Biochemist: A phenylalanine on one of the target's helices lies in the middle of this site, with both helices of a 63-residue minibinder gathered around it. The target is a Fic family protein from Gammaproteobacteria, possibly just one domain of it.

The target sequence is VLDGKRVLGLPREIQEVRNAFSAYEVMPEWQPSLRDDLLAAHALLMHGLIDDAGSYRRGGVGIYRGERLLHMAPPANRVPQLMDDLLAWLSRCELHPLIASCVFHFEFEFIHPFAGGNRRMGRLWQTLI

The starting binder is MKELSGLSPERIREILFGILENWIDANPEYHEGFGTSRAESIEFLYFVMSDPIDDTVEKIKAQ

This is the structural model for those sequences.
């Protein structure tokens, strides 16, 4: 689906690849349970692609499969608390990293804390963990 | 975890999705508190996690 945020495939796709490369270069420096690192990663990953890279969304968001709404994410005012709770869970988690990363990835997508780039962030963070 | 690597990819996939379904059931305040039914959460789980779980299965088998 094309919208006003994705005008051409090449320029934005190149920026996306450059951003991903930059994020993966820095990734060893991040601690997965630290909010500031999560936000910094989103800032790098979404640089030049959305207006609020590095900040939680301030509006509602729905996740669609085609035209069908699958999931209306939690209200934006709950996102900071939900994310802090998830990160605290991760910091105390004793599960094997491969298991913990799957749980984190699912819950991250459920909360959907950013206005854009949540799927890319979820994959990045699953790899980090 | 090494014991998982000896199972078929399909069996590992079932175990991982089962863990996530149990997570949904154990944390209703995160899911039901926003008007999302269990059935909706399960559908969303399979929608978002099918590819990530397949990747995780591959990582487990490589161990």
């Amino acid at each position: 689906v094309l919208d006003g945020k994705r005008v051409l495939g090449l320029p934005r796709e190149i920026q996306e690849v450059r951003n991903a490369f930059s994020a993966y270069e820095v990734m060893p420096e991040w601690q997965p349970s630290l909010r500031d690192d999560l936000l910094a990663a989103h800032a790098l990953l979404m640089h030049g692609l959305i207006d609020d890279a590095g900040s939680y969304r301030r509006g509602g968001v729905g996740i669609y499969r085609g035209e069908r709404l699958l999931h209306m994410a939690p209200p934006a005012n709950r996102v900071p608390q939900l994310m802090d709770d998830l990160l605290a869970w991760l910091s105390r988690c004793e599960l094997h990293p491969l298991i913990a990363s799957c749980v984190f990835h699912f819950e991250f997508e459920f909360i959907h804390p950013f206005a854009g780039g949540n799927r890319r962030m979820g994959r990045l963070w699953q790899t980090l963990i | 975890m090494k014991e998982l690597s000896g199972l078929s990819p399909e069996r590992i996939r079932e175990i991982l999705f089962g863990i996530l379904e149990n997570w949904i059931d154990a944390n209703p305040e995160y899911h039901e508190g926003f008007g999302t039914s269990r059935a909706e959460s399960i559908e969303f789980l399979y929608f978002v996690m099918s590819d990530p779980i397949d990747d995780t299965v591959e990582k487990i088998k490589a161990q």

How do they fit together?

Structural biologist: Every structure and outcome here reflects how a prediction model sees the interface, and none is a laboratory measurement. That phenylalanine is the target's F106. The binder's first helix lays L20, W23 and I24 along the target helix that carries it, and F34 reaches the target's P74, P75, R78 and L82. The second binder helix runs from the target's strands, around R65 and L70, past F106 to L98.

Biochemist: The first mutant combines H31V and M49N. What do the original residues touch?

Structural biologist: H31, in the binder's first helix, hydrogen-bonds to the target's E107 and rests on F110. M49, in the second, lies against the target's C102, H105 and F106. The pair of swaps is expected to hurt. V31 touches F106 and F110 but cannot hydrogen-bond to E107, and the binder's W23 loses its bond to that glutamate too. N49 still touches F106 and hydrogen-bonds to H105 and the C102 backbone. Those new bonds may not repay what is lost, but either swap could be responsible.

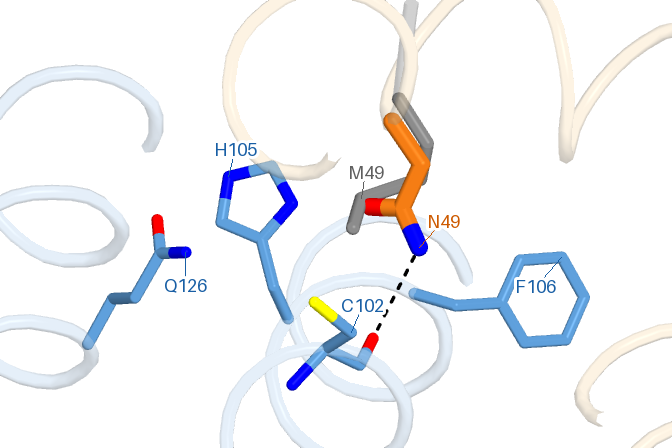
The M49N swap near the target's C102, H105, F106 and Q126, with the old side chain gray, the new one orange and target residues blue. Dashes in these pictures mark polar contacts in a single prediction; only those that persist from model to model count as bonds in the text.

Biochemist: What about N22D with D55A?

Structural biologist: N22 is in the binder's first helix and D55 in its second, and neither has a steady contact with the target. This mutant is predicted to stabilize the complex, so it becomes the best design so far. The new residues make no steady contact either. Elsewhere, the backbone of the binder's P52 gains a hydrogen bond to the target's Q126 and I60 meets the target's L98, while W23 leaves F106. Alanine suits a helix better than aspartate, which might steady the second helix, though I can't separate its effect from that of N22D.

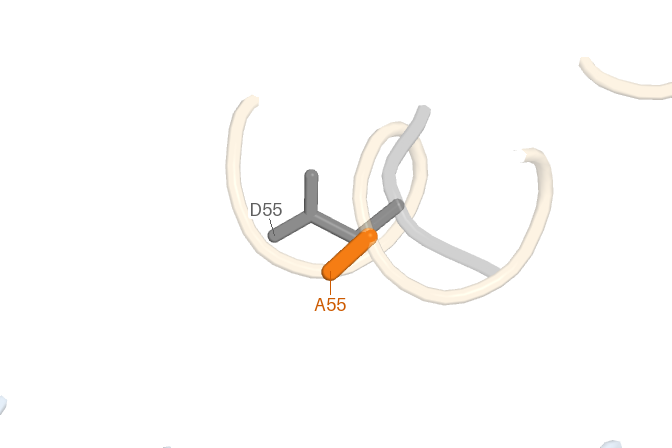
The D55A swap, with no target residue close enough to be drawn.

Biochemist: Keeping those two, suppose we add E43I and K59Q.

Structural biologist: Both are in the binder's second helix. E43 forms salt bridges with the target's R65 and R68 and touches L70, while K59 leans on the target's L98. The swaps are expected to hurt badly. I43 only grazes R68 and L70, and Q59 hardly reaches L98. Removing an acid from between two arginines is a plausible cause, since isoleucine offers their charges nothing, but the weakened contact at 59 may contribute.

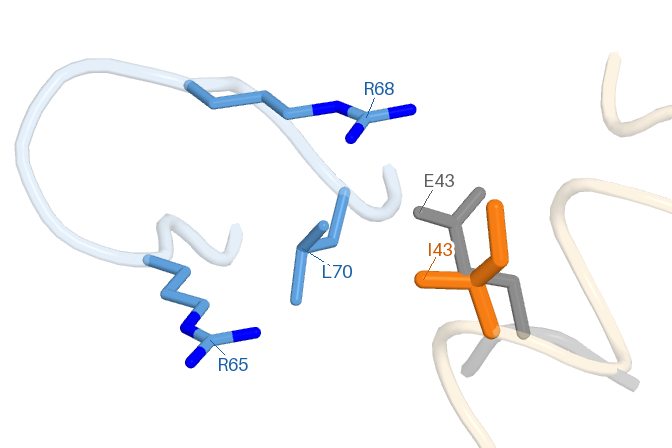
The E43I swap beside the target's R65, R68 and L70.

Biochemist: How does L16T with L45P fare?

Structural biologist: L16, in the binder's first helix, just brushes the target's I99. L45, in the second, sits against F106. The mutant is predicted to destabilize the complex severely. No reliable binding arrangement emerges, so I have no new contacts to describe. Proline lacks the backbone NH that a helix needs and could distort this one at the center of the site. Threonine at 16 might also weaken the binder's own packing.

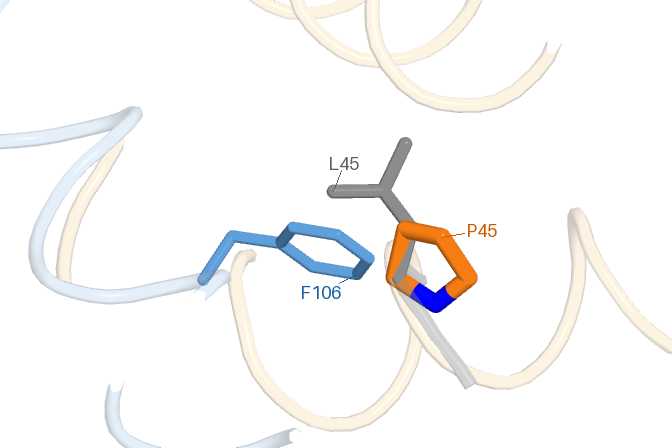
The L45P swap and the target's F106.

Biochemist: And L45N together with F47E?

Structural biologist: L45 again starts on the target's F106, and F47, in the same binder helix, lies across the target's R65 and L70. A large destabilization of the complex is predicted. N45 still touches F106, and E47 keeps both neighbors and even forms a salt bridge with R65. However, the binder's L20 and I53 lose the target's C102, and F44 loses L70. My inference is that one or both positions need hydrophobic bulk, for which a salt bridge is a poor substitute.

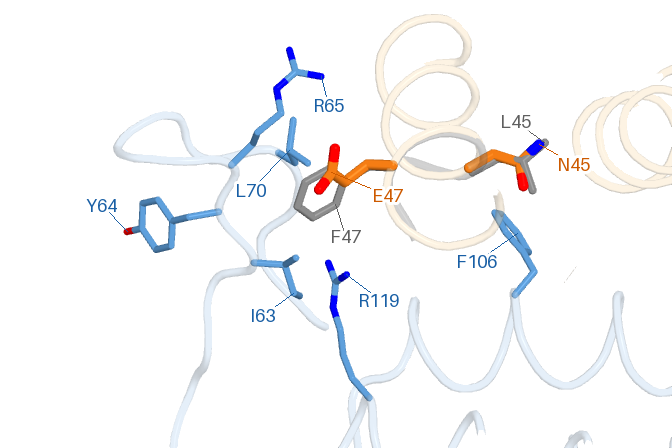
The F47E and L45N swaps with the target's I63, Y64, R65, L70, F106 and R119.

Biochemist: What does E58A do by itself?

Structural biologist: E58 sits in the binder's second helix without any steady target contact. The swap is expected to hurt. A58 makes none either, and the only contact lost is a distant one, between the binder's F44 and the target's L70. The contacts don't really explain this result.

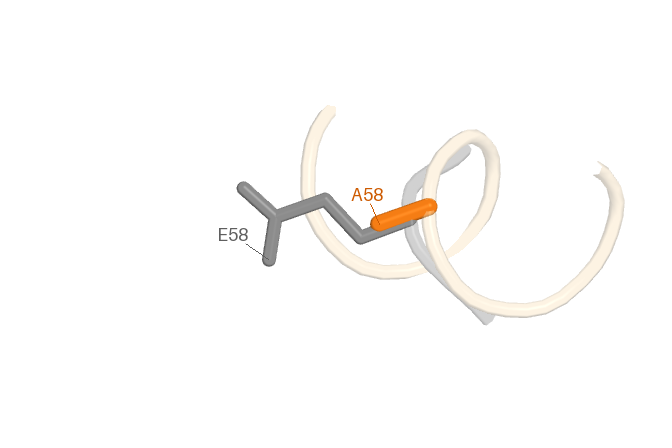
The E58A swap, with no target residue near enough to show.

Biochemist: Take T36S, in the loop between the binder's helices.

Structural biologist: T36 rests against the target's F110. Serine there is predicted to destabilize the complex. S36 only skims H71 and F110, and the binder's F44 again loses L70. Serine lacks threonine's methyl group, which may leave the loop less firmly seated on the aromatic ring in this mutant.

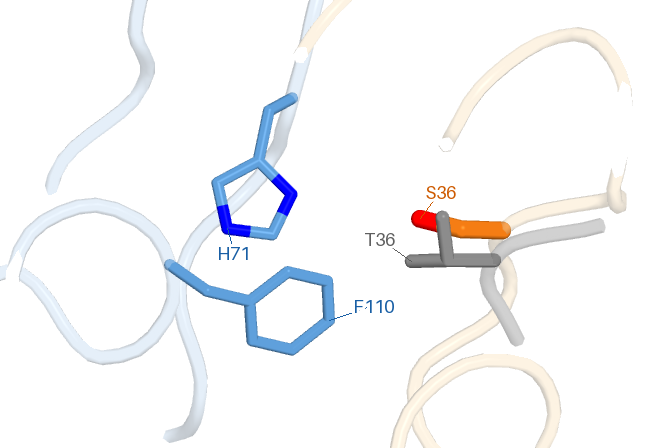
The T36S swap next to the target's H71 and F110.

Biochemist: What happens with M49Q alone?

Structural biologist: The binder's methionine spans the target's C102, H105 and F106. Replacing it is expected to hurt. Q49 hydrogen-bonds to the C102 backbone but gives up the methionine's packing. The binder's P52 also loses its bond to Q126, and I53 comes away from C102. Glutamine is about as long as methionine, so this patch probably prefers a nonpolar side chain, which fits the earlier asparagine mutant too.

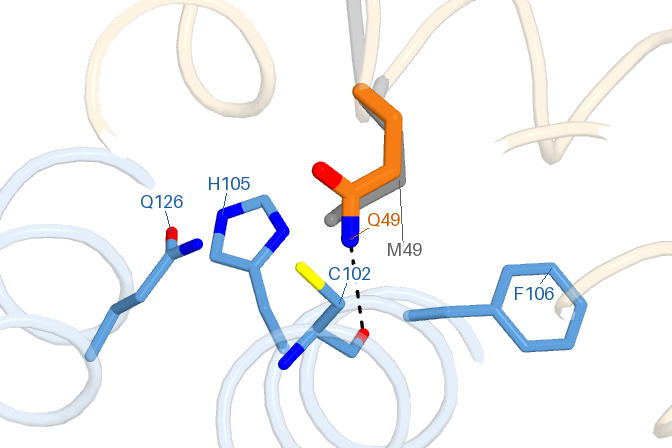
The M49Q swap among the target's C102, H105, F106 and Q126.

Biochemist: And if F47H accompanies M49Q?

Structural biologist: The binder's F47 covers the target's R65 and L70, and M49 covers C102, H105 and F106. Together the swaps are predicted to destabilize the complex greatly. H47 keeps the same neighbors, while Q49 bonds to the C102 backbone and touches F106. Since this fares worse than M49Q alone, F47H seems to add a cost of its own. A smaller, more polar ring may cover the leucine and the arginine's hydrocarbon stem less well.

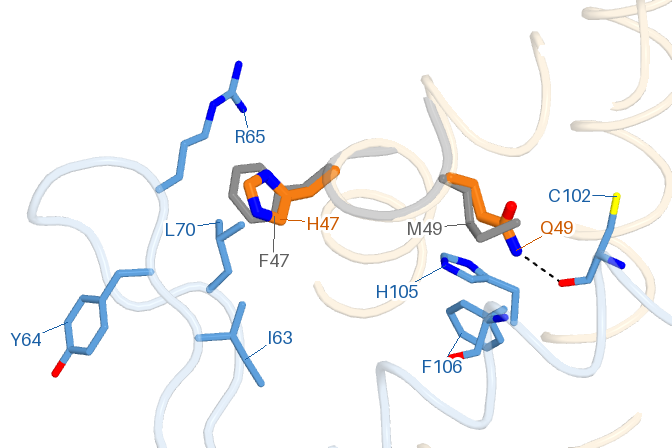
The F47H and M49Q swaps with the target's I63, Y64, R65, L70, C102, H105 and F106.

Biochemist: What about R13K?

Structural biologist: R13 is in the binder's first helix and has no steady contact with the target. This swap is expected to help, and it joins N22D and D55A in the best design so far. K13 keeps the positive charge and likewise makes no steady contact. The binder's I53 actually loses the target's C102, so the contacts offer no reason for the gain.

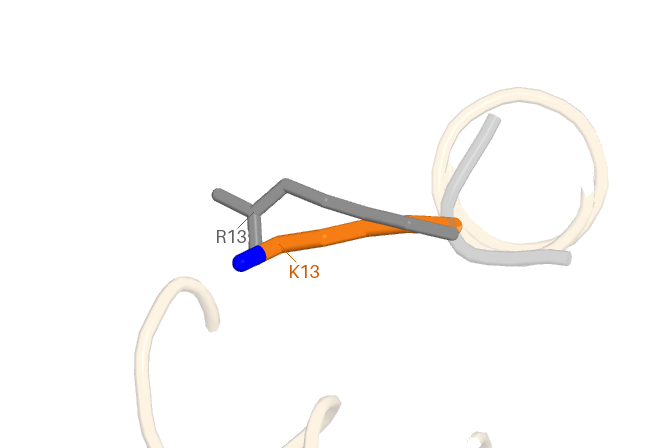
The R13K swap, with no target residue within drawing range.

Biochemist: On that background, how do T36S and E58A behave together?

Structural biologist: The binder's T36 touches the target's F110, and E58 has no steady partner on the target. The combination is expected to hurt, as each swap was separately. S36 is barely in reach of H71 and F110, and A58 remains without a contact. A looser hold on F110 could be part of the reason.

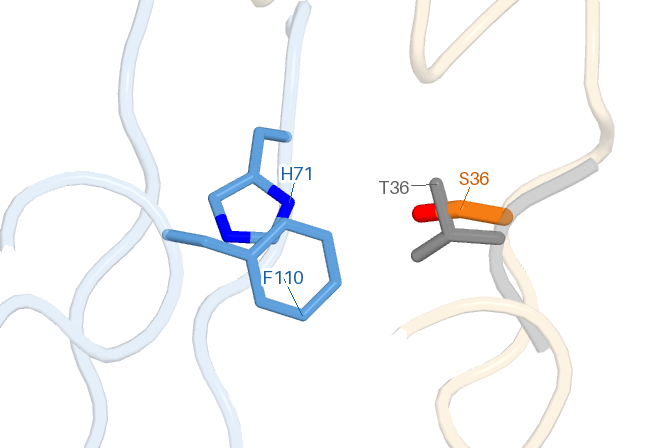
The T36S swap with the target's H71 and F110.

Biochemist: Now consider I24V with P28L.

Structural biologist: Both belong to the binder's first helix, where I24 presses on the target's F106 and P28 has no steady target contact. The prediction is that they destabilize the complex. V24 still touches F106, and L28 finds no partner. The binder's W23 gains packing against F106 and E107, and Y30 against L82, so the added contacts don't account for the outcome. Valine may fill the space beside F106 less completely, but this mutant doesn't isolate it.

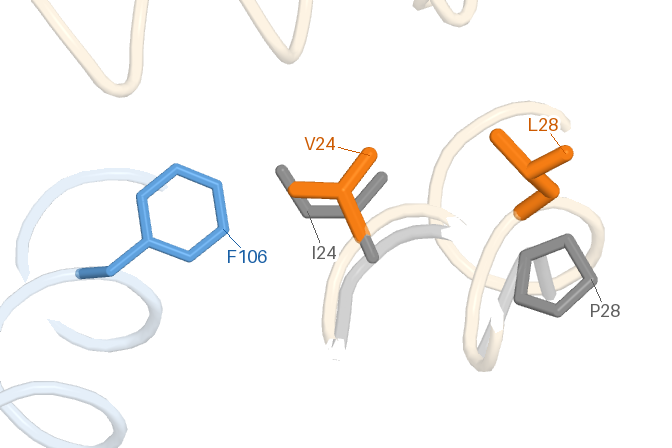
The I24V and P28L swaps, shown with the target's F106.

Biochemist: There's another proline at 9. What does P9K do?

Structural biologist: P9 lies near the start of the binder's first helix, with no steady target contact. Lysine there is expected to hurt a great deal. K9 makes no steady contact either, and the interface shows no change that explains it. Proline often fits well in a helix's first turn, so the cost might lie in the binder's own fold.

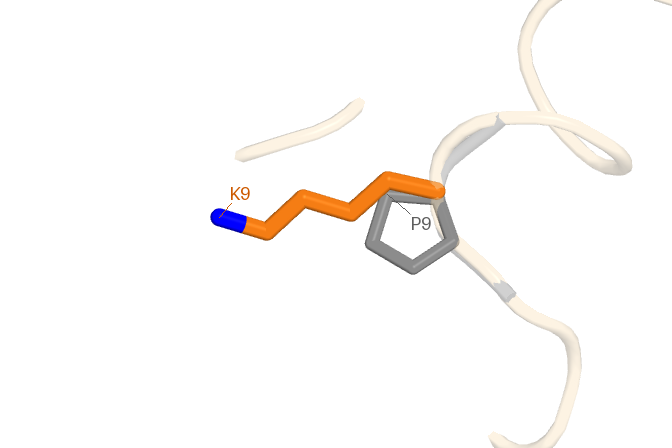
The P9K swap, with no target residue close enough to appear.

Biochemist: What about T36S alone, now that R13K is in place?

Structural biologist: The binder's T36 still sits on the target's F110. This time the swap is predicted to destabilize the complex sharply. S36 again makes only glancing contact with H71 and F110. The binder's F44 gains F106, while M1 loses I99. The missing methyl group may matter, but it doesn't explain why the penalty is larger here.

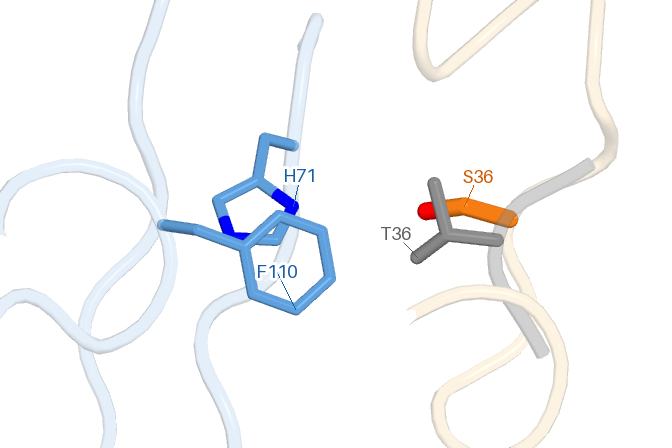
The T36S swap alongside the target's H71 and F110.

Biochemist: And H31R?

Structural biologist: In the best design so far, the binder's H31 hydrogen-bonds to the target's E107 and lies against F106, E107 and F110. Arginine is expected to make little difference, so histidine stays. R31 forms a salt bridge with E107 and keeps F110. The binder's Y30 gains a hydrogen bond to E107 and a contact with L82, and W23 picks up F106. Either residue can apparently serve the glutamate, which the earlier valine could not.

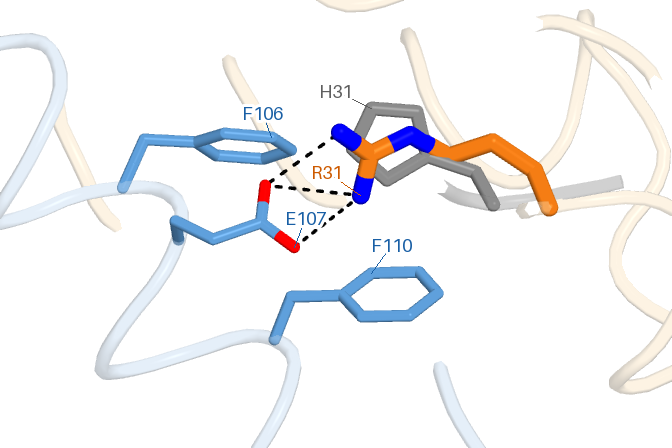
The H31R swap facing the target's F106, E107 and F110.

Biochemist: What comes of pairing P28L with T36S?

Structural biologist: The binder's P28 has no steady target contact, and T36 rests on the target's F110. This pair is predicted to stabilize the complex, and both swaps are kept. L28 still has no steady contact, but S36 now settles against F110. The binder's W23 gains packing on E107, and Y30 on L82, as in the other P28L mutant. Since T36S alone was expected to hurt on this background, P28L appears to make the difference. Removing a proline from within the helix may let it and the following loop sit better. Still, P28L never appears alone, and it did not bring a gain alongside I24V.

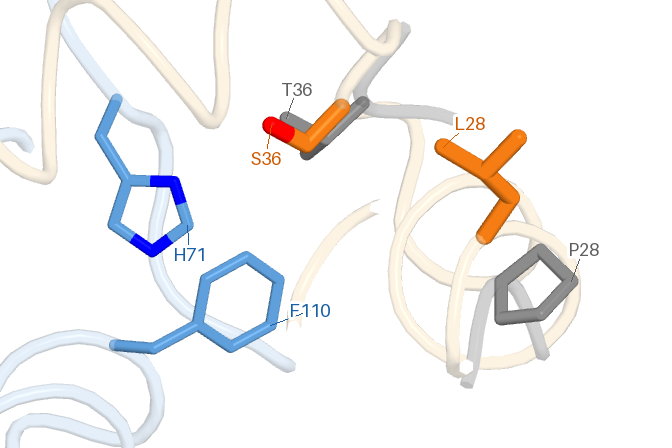
The T36S and P28L swaps, with the target's H71 and F110.

Biochemist: Which design comes out best overall?

Structural biologist: That last mutant, which carries R13K, N22D, P28L, T36S and D55A. It is predicted to form a far more stable complex than the starting binder, and its interface is modelled with confidence.

Its sequence is MKELSGLSPERIKEILFGILEDWIDANLEYHEGFGSSRAESIEFLYFVMSDPIDATVEKIKAQ

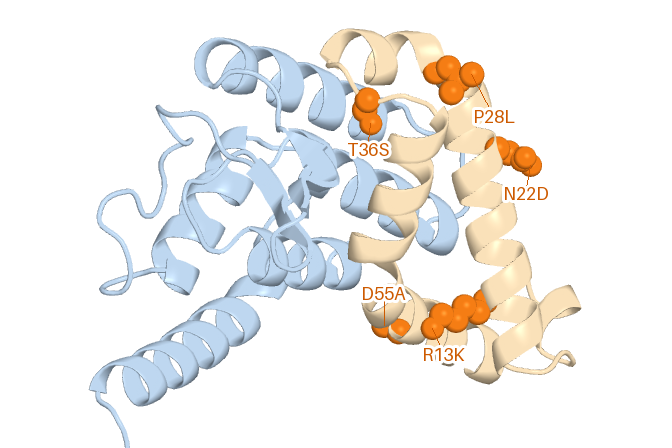
The whole final complex, with the target pale blue, the binder pale orange and the side chains that differ from the start as orange spheres.

Biochemist: So what does this target want from a binder?

Structural biologist: The predictions favor hydrophobic cover along the target helix bearing C102, V103, F106 and F110, supplied by the binder's L20, W23, I24, F44, L45 and M49. W23 and F34 make broad contacts, although neither was varied. At the target's strands, they favor phenylalanine at binder position 47 over R65 and L70, and probably an acid at 43 for R65 and R68. The target's E107 seems to want a hydrogen-bond donor at 31, either histidine or arginine. At 36, they favor threonine against F110 unless serine comes with L28.

They disfavor polar replacements at 47 and 49, even ones that add a hydrogen bond or salt bridge, and probably asparagine or proline at 45. Away from the interface, they favor keeping P9 and E58. Of the retained swaps, only T36S touches the target, so the predicted gains seem to come from preserving the central contacts while adjusting the helices that hold them.